The binder, an antibody Fv, covers a helix and a neighboring strand on a bacterial DUF4440 domain-containing protein. This surface mixes aromatic and aliphatic side chains with many acids and a few arginines. The structures and binding effects described here are computed, and none is an experimental finding.

Target sequence: MDARLAARELRALEPIFHRSAAGSPRSAFEAMVDEQYWEVGASGAVYEREFVLDVVEERHRGEPEDRGLHVDDFAVRLLEGDTWLVTYALLQDERHSRRSTIWQRRGERWVALYHQGTLS

Starting binder: VH: QVQLVQSGAEVKKPGSSVKVSCKASGYTFTNHVHHWVRQAPGQGLEWIGVILPGYDFLAYNQKFKGRATITADKSTSTAYMELSSLRSEDTAVYYCARIGPPRSSLYYSMAVWGQGTLVTVSS VL: QIQLTQSPSSLSASVGDRVTITCSASSSSDRFYWYQQKPGKAPKAWIYKISNLHSGVPSRFSGSGSGTDYTLTISSLQPEDFATYYCQQSDSMRRTFGGGTKVEIK

Computed backbone of the complex, before any changes:
């Protein structure tokens, strides 16, 4: 896969879970993550796959609110095979963080393997 | 030691409000999910709502939407539940409870409970 | 919204009896739990994910599920087991409790 195409497609998915429409079913978010997915929040808390899916499902049961997210320094890097690293800076109101997501291309879809935020 | 300590019993008149506190100790408050549950005298458990302050996440049982307000004070590691427009049927013991550790198979269990706060609504 | 029907609402039993409590749900899920509550006390987490005992729960307790029907069984009732038991099922972050089963001495 061309890195320019990968960057365009992955930018459309990041920030992870914030790009979905209101009322999206849980199955849409399940399709975005690997069976062993987990993440670390910007504060250092570890969140398991089922926890993340529960929070995201509940958040999207209502109407989504634009939270004023701003992405800078978006970059993608092929690691090996179909596995890509995404990195960027994220501004949420006054909260700055650095983000990394490991994505894998599976057929015609992207699946996240891991996400981590770090306050900056 | 992981612990939830709630505010003392209250007697309220119909139409007023009550705010119950739940102070956490022994863990990182902002990284854990806290639920509010009530139990009317001689009756079962009823879920009110949930907060995760560090994820900016909050949800309510539809029955209490508009009357219940769940908040958190991160600086004091304290969750609050306020119930307005009190009626006699709101007389209950109110509990806060934390779910299990995020990486544990106990994850969805309400494994840590406060001692409960009796709220009596009478004229 | 999940609905749970717990039965019986109460039962009387003797020490040594086998006791079975049932809970019927409107939908099937492995997010199914049991709590024990004694008078004047907060509930205690008892069984998680249908069949797993919490730490300190005696091996005479067991949990099972088939379709939308779930059971808590006490193989040989002991004096300390007289309590009210609640089933609970989760839908995302939401919690629904059964009506409770009071286990009393006969």
């Amino acid at each position: 896969m061309d890195a320019r195409l990968a960057a365009r497609e992955l930018r459309a998915l990041e920030p992870i879970f914030h790009r979905s429409a209101a009322g999206s079913p849980r199955s849409a978010f399940e399709a975005m993550v690997d069976e062993q997915y987990w993440e670390v929040g910007a504060s250092g808390a570890v969140y398991e796959r089922e926890f993340v899916l529960d929070v995201v499902e509940e958040r999207h049961r209502g109407e989504p609110e634009d939270r004023g997210l701003h992405v800078d320094d978006f970059a993608v890097r092929l690691l090996e095979g179909d596995t890509w690293l995404v990195t960027y800076a994220l501004l949420q109101d006054e909260r700055h963080s650095r983000r990394s997501t490991i994505w894998q291309r599976r057929g015609e879809r992207w699946v996240a393997l891991y996400h981590q935020g770090t306050l900056s | 030691q992981v612990q939830l300590v709630q505010s003392g019993a209250e007697v309220k008149k119909p139409g007023s409000s009550v705010k119950v506190s739940c102070k956490a100790s022994g863990y990182t408050f902002t990284n854990h999910v806290h639920h509010w549950v009530r139990q009317a005298p001689g009756q079962g458990l009823e879920w009110i709502g949930v907060i995760l302050p560090g994820y900016d996440f909050l949800a309510y049982n539809q029955k209490f939407k508009g009357r219940a307000t769940i908040t958190a004070d991160k600086s004091t590691s304290t969750a609050y539940m306020e119930l307005s427009s009190l009626r006699s049927e709101d007389t209950a013991v109110y509990y806060c409870a934390r779910i299990g550790p995020p990486r544990s198979s106990l994850y969805y269990s309400m494994a840590v409970w406060g001692q409960g706060t009796l709220v009596t609504v009478s004229s | 919204q999940i609905q749970l029907t717990q039965s019986p609402s109460s039962l009387s039993a003797s020490v040594g009896d086998r006791v079975t409590i049932t809970c019927s749900a409107s939908s099937s899920s492995d997010r199914f739990y049991w709590y024990q509550q004694k008078p004047g006390k907060a509930p205690k987490a008892w069984i998680y994910k249908i069949s797993n005992l919490h730490s300190g729960v005696p091996s005479r307790f067991s949990g099972s599920g088939s379709g939308t029907d779930y059971t808590l069984t006490i193989s040989s009732l002991q004096p300390e087991d007289f309590a009210t038991y609640y089933c609970q099922q989760s839908d995302s972050m939401r919690r629904t409790f059964g009506g409770g089963t009071k286990v009393e001495i006969k």

The strand runs from A45 to E48, and the helix presents E50, F51, D54, V55, E57, E58 and R59. Binder residues are marked heavy or light, and unmarked residues belong to the target. Numbering is sequential along each chain. Each variant is compared with the parent sequence, the best design so far.

## Variant 1

What do heavy P102K, light R31Y and light S92H do together?

Result: The variant is predicted to bind far worse. It cannot be placed reliably, so its contacts are unknown, but tyrosine cannot keep the salt bridges from light R31 to E50 and D54.

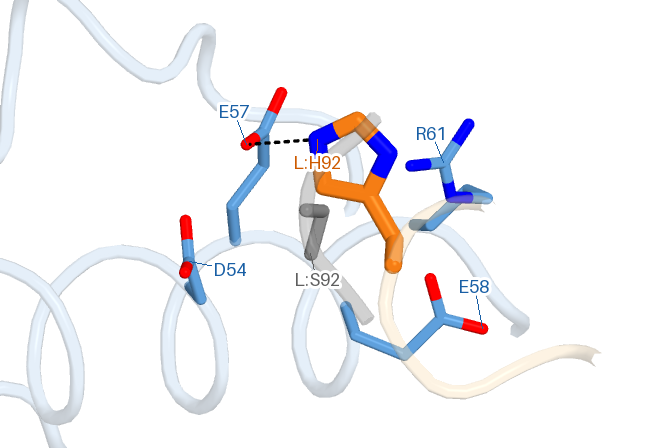
Light S92H beside D54, E57, E58 and R61, with the old side chain gray, the new one orange and target residues blue. These views use one predicted model apiece and draw its polar contacts as dashes; the text goes by what most predictions agree on, which may be fewer bonds.

## Variant 2

Heavy F57Y adds a hydroxyl and heavy Y108F removes one. What follows?

Result: A weaker binder is expected. Heavy F108 still lies against E50 and D54 but loses its hydrogen bonds to D54 and the E50 backbone. Heavy Y57 keeps E58 and loses V55. Either loss could matter.

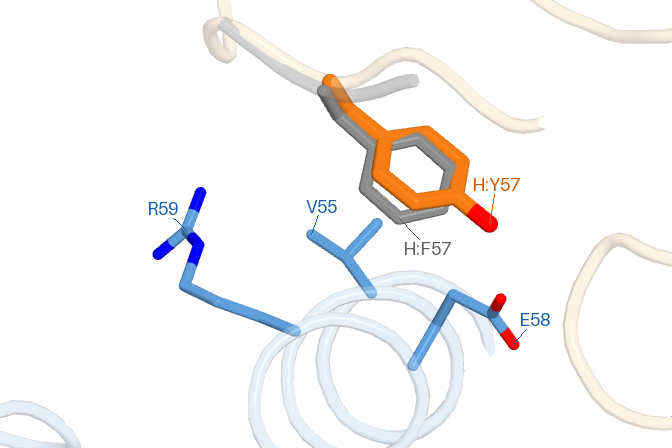
Heavy F57Y with V55, E58 and R59.

## Variant 3

How do heavy N31V and light S92Y fare?

Result: The pair is computed to be unfavorable. Heavy V31 loses a hydrogen bond to S43. Light Y92 trades one to the D54 backbone for packing against R26, D54, E57 and R61, which apparently does not compensate.

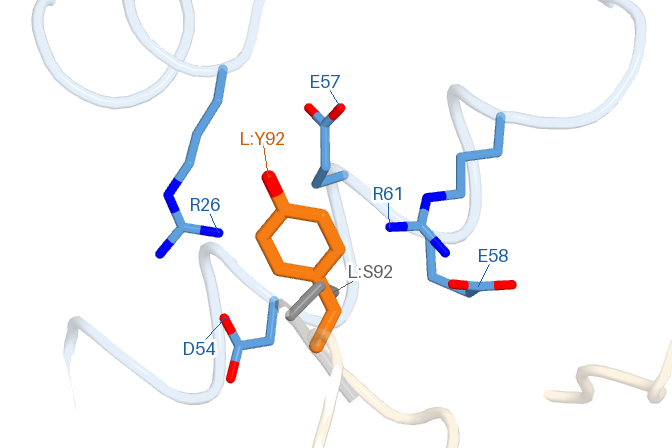
Light S92Y with R26, D54, E57, E58 and R61.

## Variant 4

What happens with heavy Y107Q, heavy Y108W and light R31Y?

Result: These edits are predicted to destabilize the complex. All three positions disengage, removing the contact between heavy Y107 and F51 and the polar bonds from heavy Y108 and light R31 to E50 and D54.

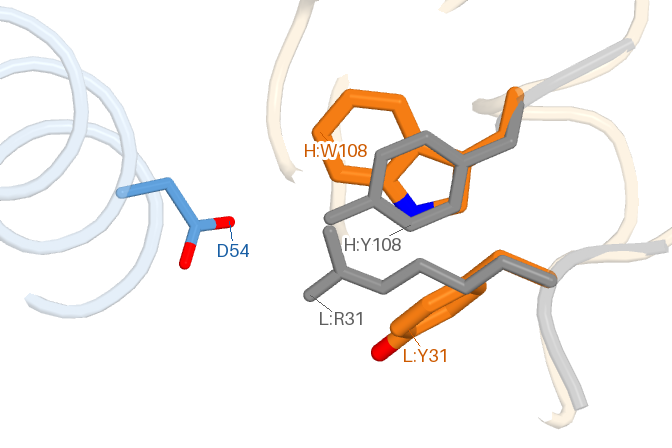
Light R31Y and heavy Y108W near D54, with the old binder superimposed on the new pose.

## Variant 5

What comes of heavy R103Y, heavy Y107L and light M93Y?

Result: A much weaker binder is expected, with no dependable model of the complex. Heavy Y107 and light M93 both touch F51 in the parent sequence, so reshaping them may spoil the fit around that ring.

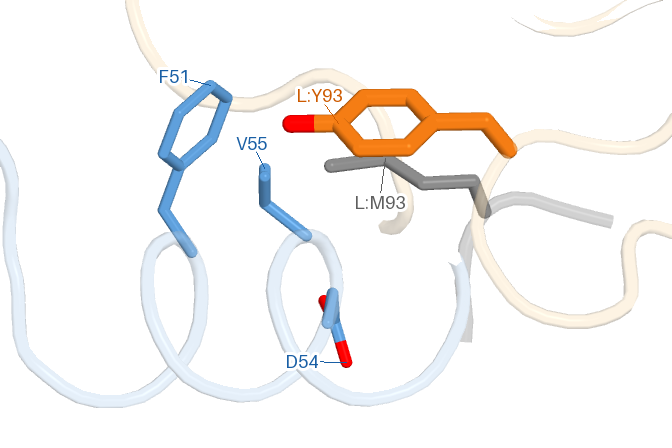
Light M93Y with F51, D54 and V55.

## Variant 6

How does the complex respond to heavy F57D, heavy Y107W and light R94N?

Result: The combination is predicted to be damaging, and its binding geometry is uncertain. Plausibly, heavy D57 brings an acid near E58 just as the salt bridge from light R94 to E58 disappears.

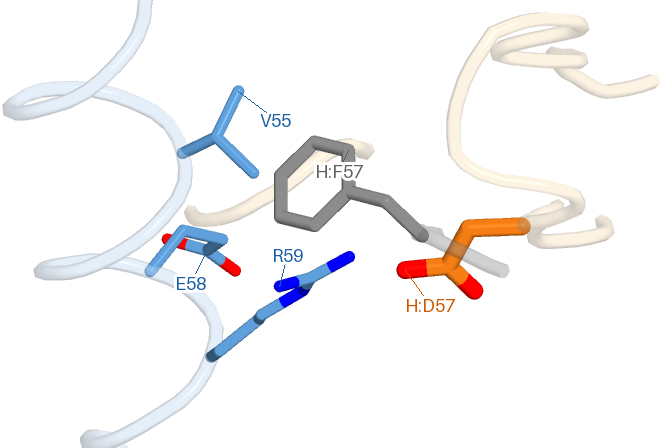
Heavy F57D with V55, E58 and R59.

## Variant 7

What if light S92R is paired with light R94Y?

Result: The edits are predicted to be tolerated, with no clear gain, so the parent sequence stays. Light R92 gains a salt bridge to E57 but loses the D54 backbone bond and approaches positively charged R26. Light Y94 replaces the E58 salt bridge with a hydrogen bond and removes a like charge near R61. These effects may cancel.

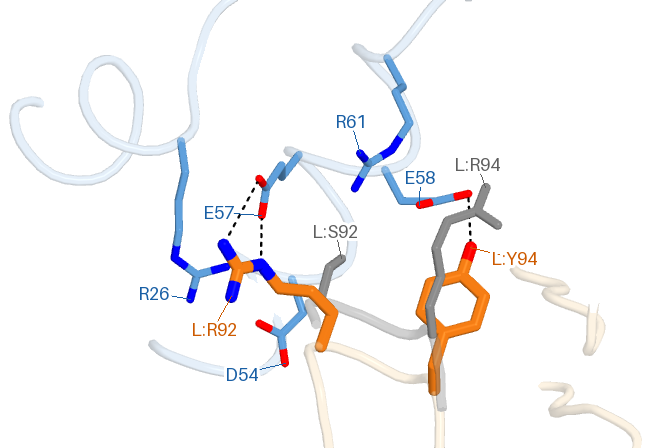
Light S92R and light R94Y with R26, D54, E57, E58 and R61.

## Variant 8

What do heavy Y55L and heavy S105R do together?

Result: The variant is predicted to bind better and becomes the parent sequence. Heavy L55 keeps the packing against Y47 and V55 and the backbone hydrogen bond to R59, while giving up R59 packing and a hydrogen bond to E39. Heavy position 105 makes no lasting contact either way. Leucine seems sufficient for this hydrophobic patch, but the contacts do not explain the gain.

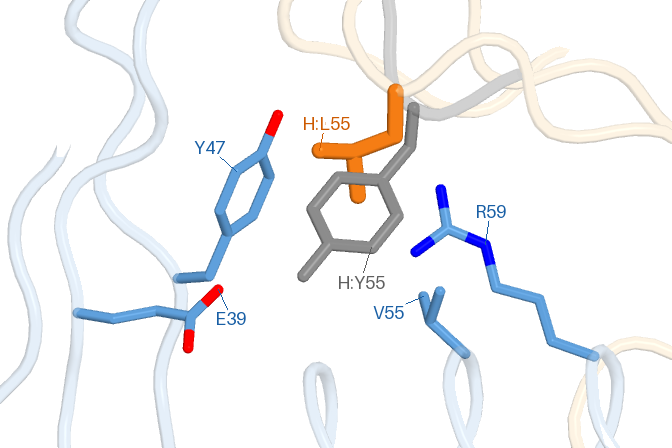
Heavy Y55L with E39, Y47, V55 and R59.

## Variant 9

How do heavy F57L and heavy A59K fare?

Result: They are computed to be unfavorable. Heavy K59 gains a salt bridge to E58, but heavy L57 retains only V55, losing E58 and R59. Heavy L55 also loses its backbone bond to R59, and these losses may outweigh the new charge pair.

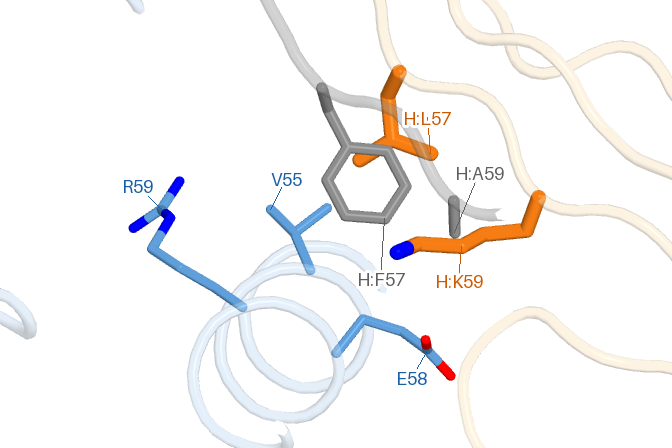
Heavy F57L and heavy A59K with target V55, E58 and R59.

## Variant 10

What follows from heavy Y107W with light S92D?

Result: The pair is predicted to destabilize the complex severely, and no trustworthy pose emerges. Light D92 may be repelled by D54 and E57, while tryptophan may be too bulky beside F51.

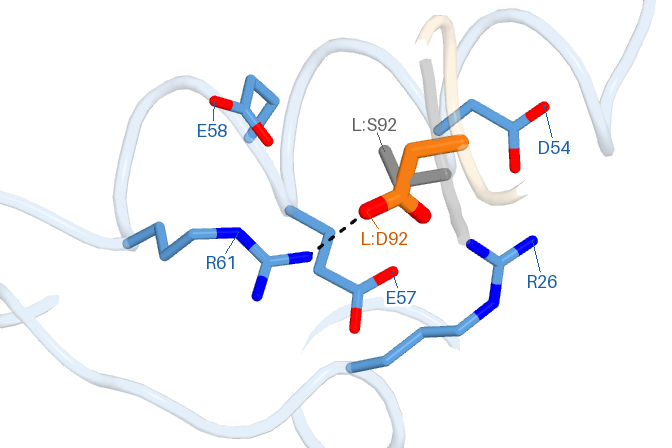
Light S92D with R26, D54, E57, E58 and R61.

## Variant 11

What happens with heavy N31D, heavy R103S and light M93L?

Result: This variant is predicted to bind worse. Heavy D31 gains a hydrogen bond to S43, but heavy S103 loses the parent sequence's salt bridge to E48. Light L93 leaves F51, and heavy Y108 loses its hydrogen bond to D54. No single cause is isolated.

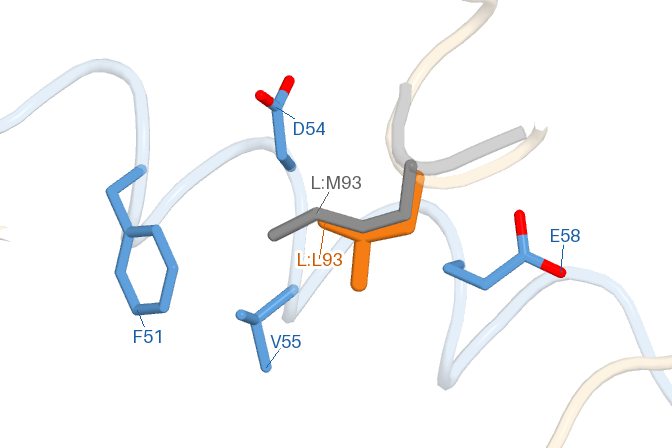
Light M93L with F51, D54, V55 and E58.

## Variant 12

What comes of heavy G54Q, heavy P102F and light R31D?

Result: The set is predicted to be highly damaging. Heavy Q54 gains hydrogen bonds to S43 and R95, and heavy F102 rests against Y47 and F51. However, light D31 loses both salt bridges to E50 and D54, making charge reversal beside those acids a likely cause.

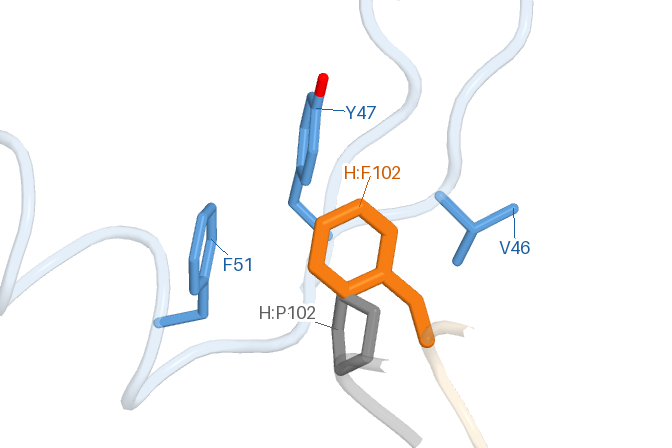
Heavy P102F with V46, Y47 and F51.

## Variant 13

How do heavy F57L, heavy R103S and light M93L behave in combination?

Result: A stronger binder is expected, and all three edits enter the parent sequence. Each new side chain touches fewer target residues, but heavy P102 gains a backbone-to-backbone hydrogen bond with E48, suggesting that the loop settles against the strand. Variant 11 differs only in carrying heavy N31D instead of heavy F57L, while variant 9 also contains heavy F57L, so context appears to matter.

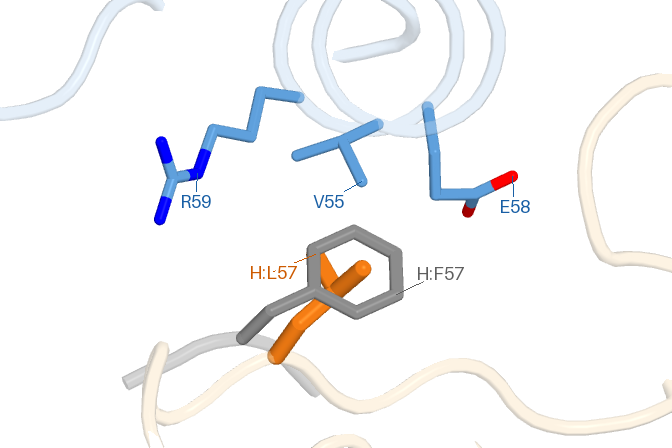
Heavy F57L with V55, E58 and R59.

## Variant 14

What do heavy V33I, heavy S103N and heavy R105L change?

Result: They are predicted to destabilize the complex. Heavy I33 keeps F51 and heavy N103 reaches E48, but heavy L105 only grazes E48, where arginine packs in the parent sequence. The backbone bond between heavy P102 and E48 disappears, which may explain the decline.

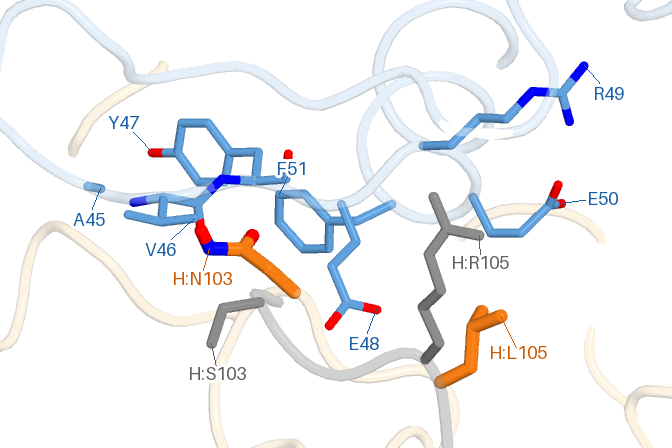
Heavy S103N and heavy R105L with the target stretch from A45 to F51.

## Variant 15

How do heavy H32Y, heavy L52V and heavy I99T fare?

Result: The edits are predicted to be advantageous and are carried forward. Heavy V52 stays on F51, heavy T99 gives up a marginal contact with it, and heavy position 32 still makes no persistent contact. Light L93 now reaches F51, so the smaller side chains may allow better packing around the ring.

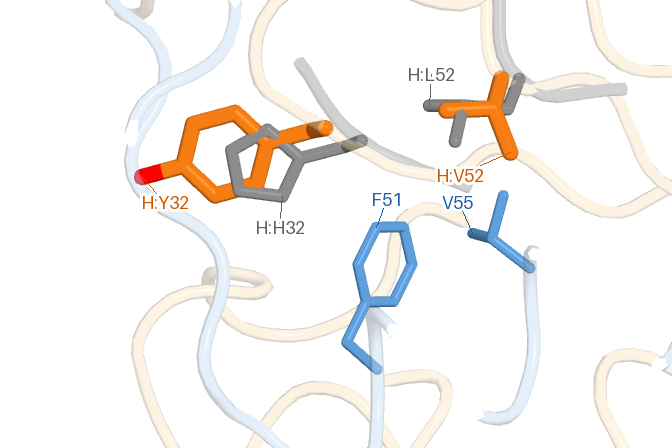
Heavy L52V and heavy H32Y with F51 and V55.

## Variant 16

What if heavy N31D is paired with light S90N?

Result: The pair is computed to be roughly neutral, and the parent sequence stays. Heavy D31 loosens the contact with A45, while light position 90 has no stable contact before or after.

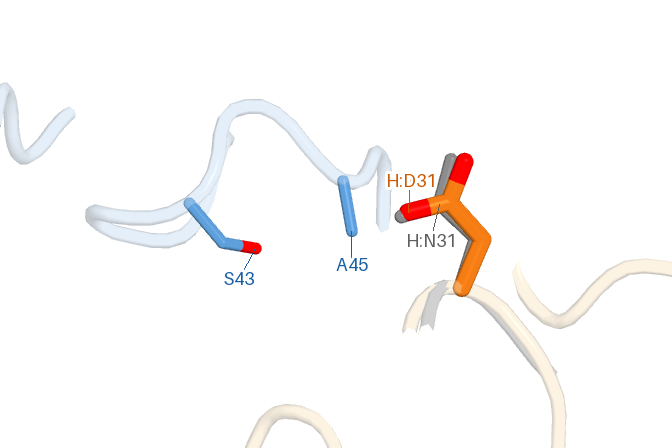
Heavy N31D with S43 and A45.

## The resulting interface

Variant 15 is the best design and is predicted to bind far better than the start. It carries heavy H32Y, L52V, Y55L, F57L, I99T, R103S and S105R, plus light M93L.

Final binder: VH: QVQLVQSGAEVKKPGSSVKVSCKASGYTFTNYVHHWVRQAPGQGLEWIGVIVPGLDLLAYNQKFKGRATITADKSTSTAYMELSSLRSEDTAVYYCARTGPPSSRLYYSMAVWGQGTLVTVSS VL: QIQLTQSPSSLSASVGDRVTITCSASSSSDRFYWYQQKPGKAPKAWIYKISNLHSGVPSRFSGSGSGTDYTLTISSLQPEDFATYYCQQSDSLRRTFGGGTKVEIK

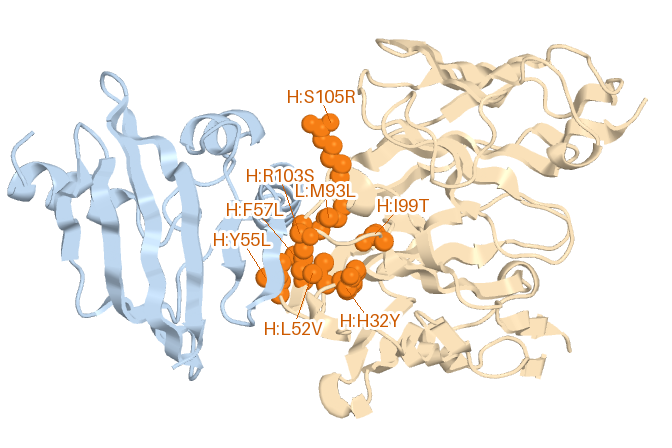
The whole final complex, with the target pale blue, the binder pale orange and side chains that differ from the start as orange spheres.

The predictions favor modestly sized hydrophobic side chains over Y47, F51 and V55, supplied by heavy V33, V52, L55, L57 and P102 and by light L93. Heavy Y107 adds a ring against F51 and a hydrogen bond to D54. Along the strand, heavy P102 and heavy S103 bond backbone to backbone with E48 and V46.

Around this patch, the predictions favor complementary polar groups: light R31 against E50 and D54, light D91 against R61, light S92 bonding to the D54 backbone, and an arginine or possibly another hydrogen-bond donor at light position 94 for E58. They disfavor variants that replace light R31, heavy Y107 or heavy Y108, or that put an acid at heavy position 57 or light position 92. Because the edits always come in groups, each of these preferences remains an inference.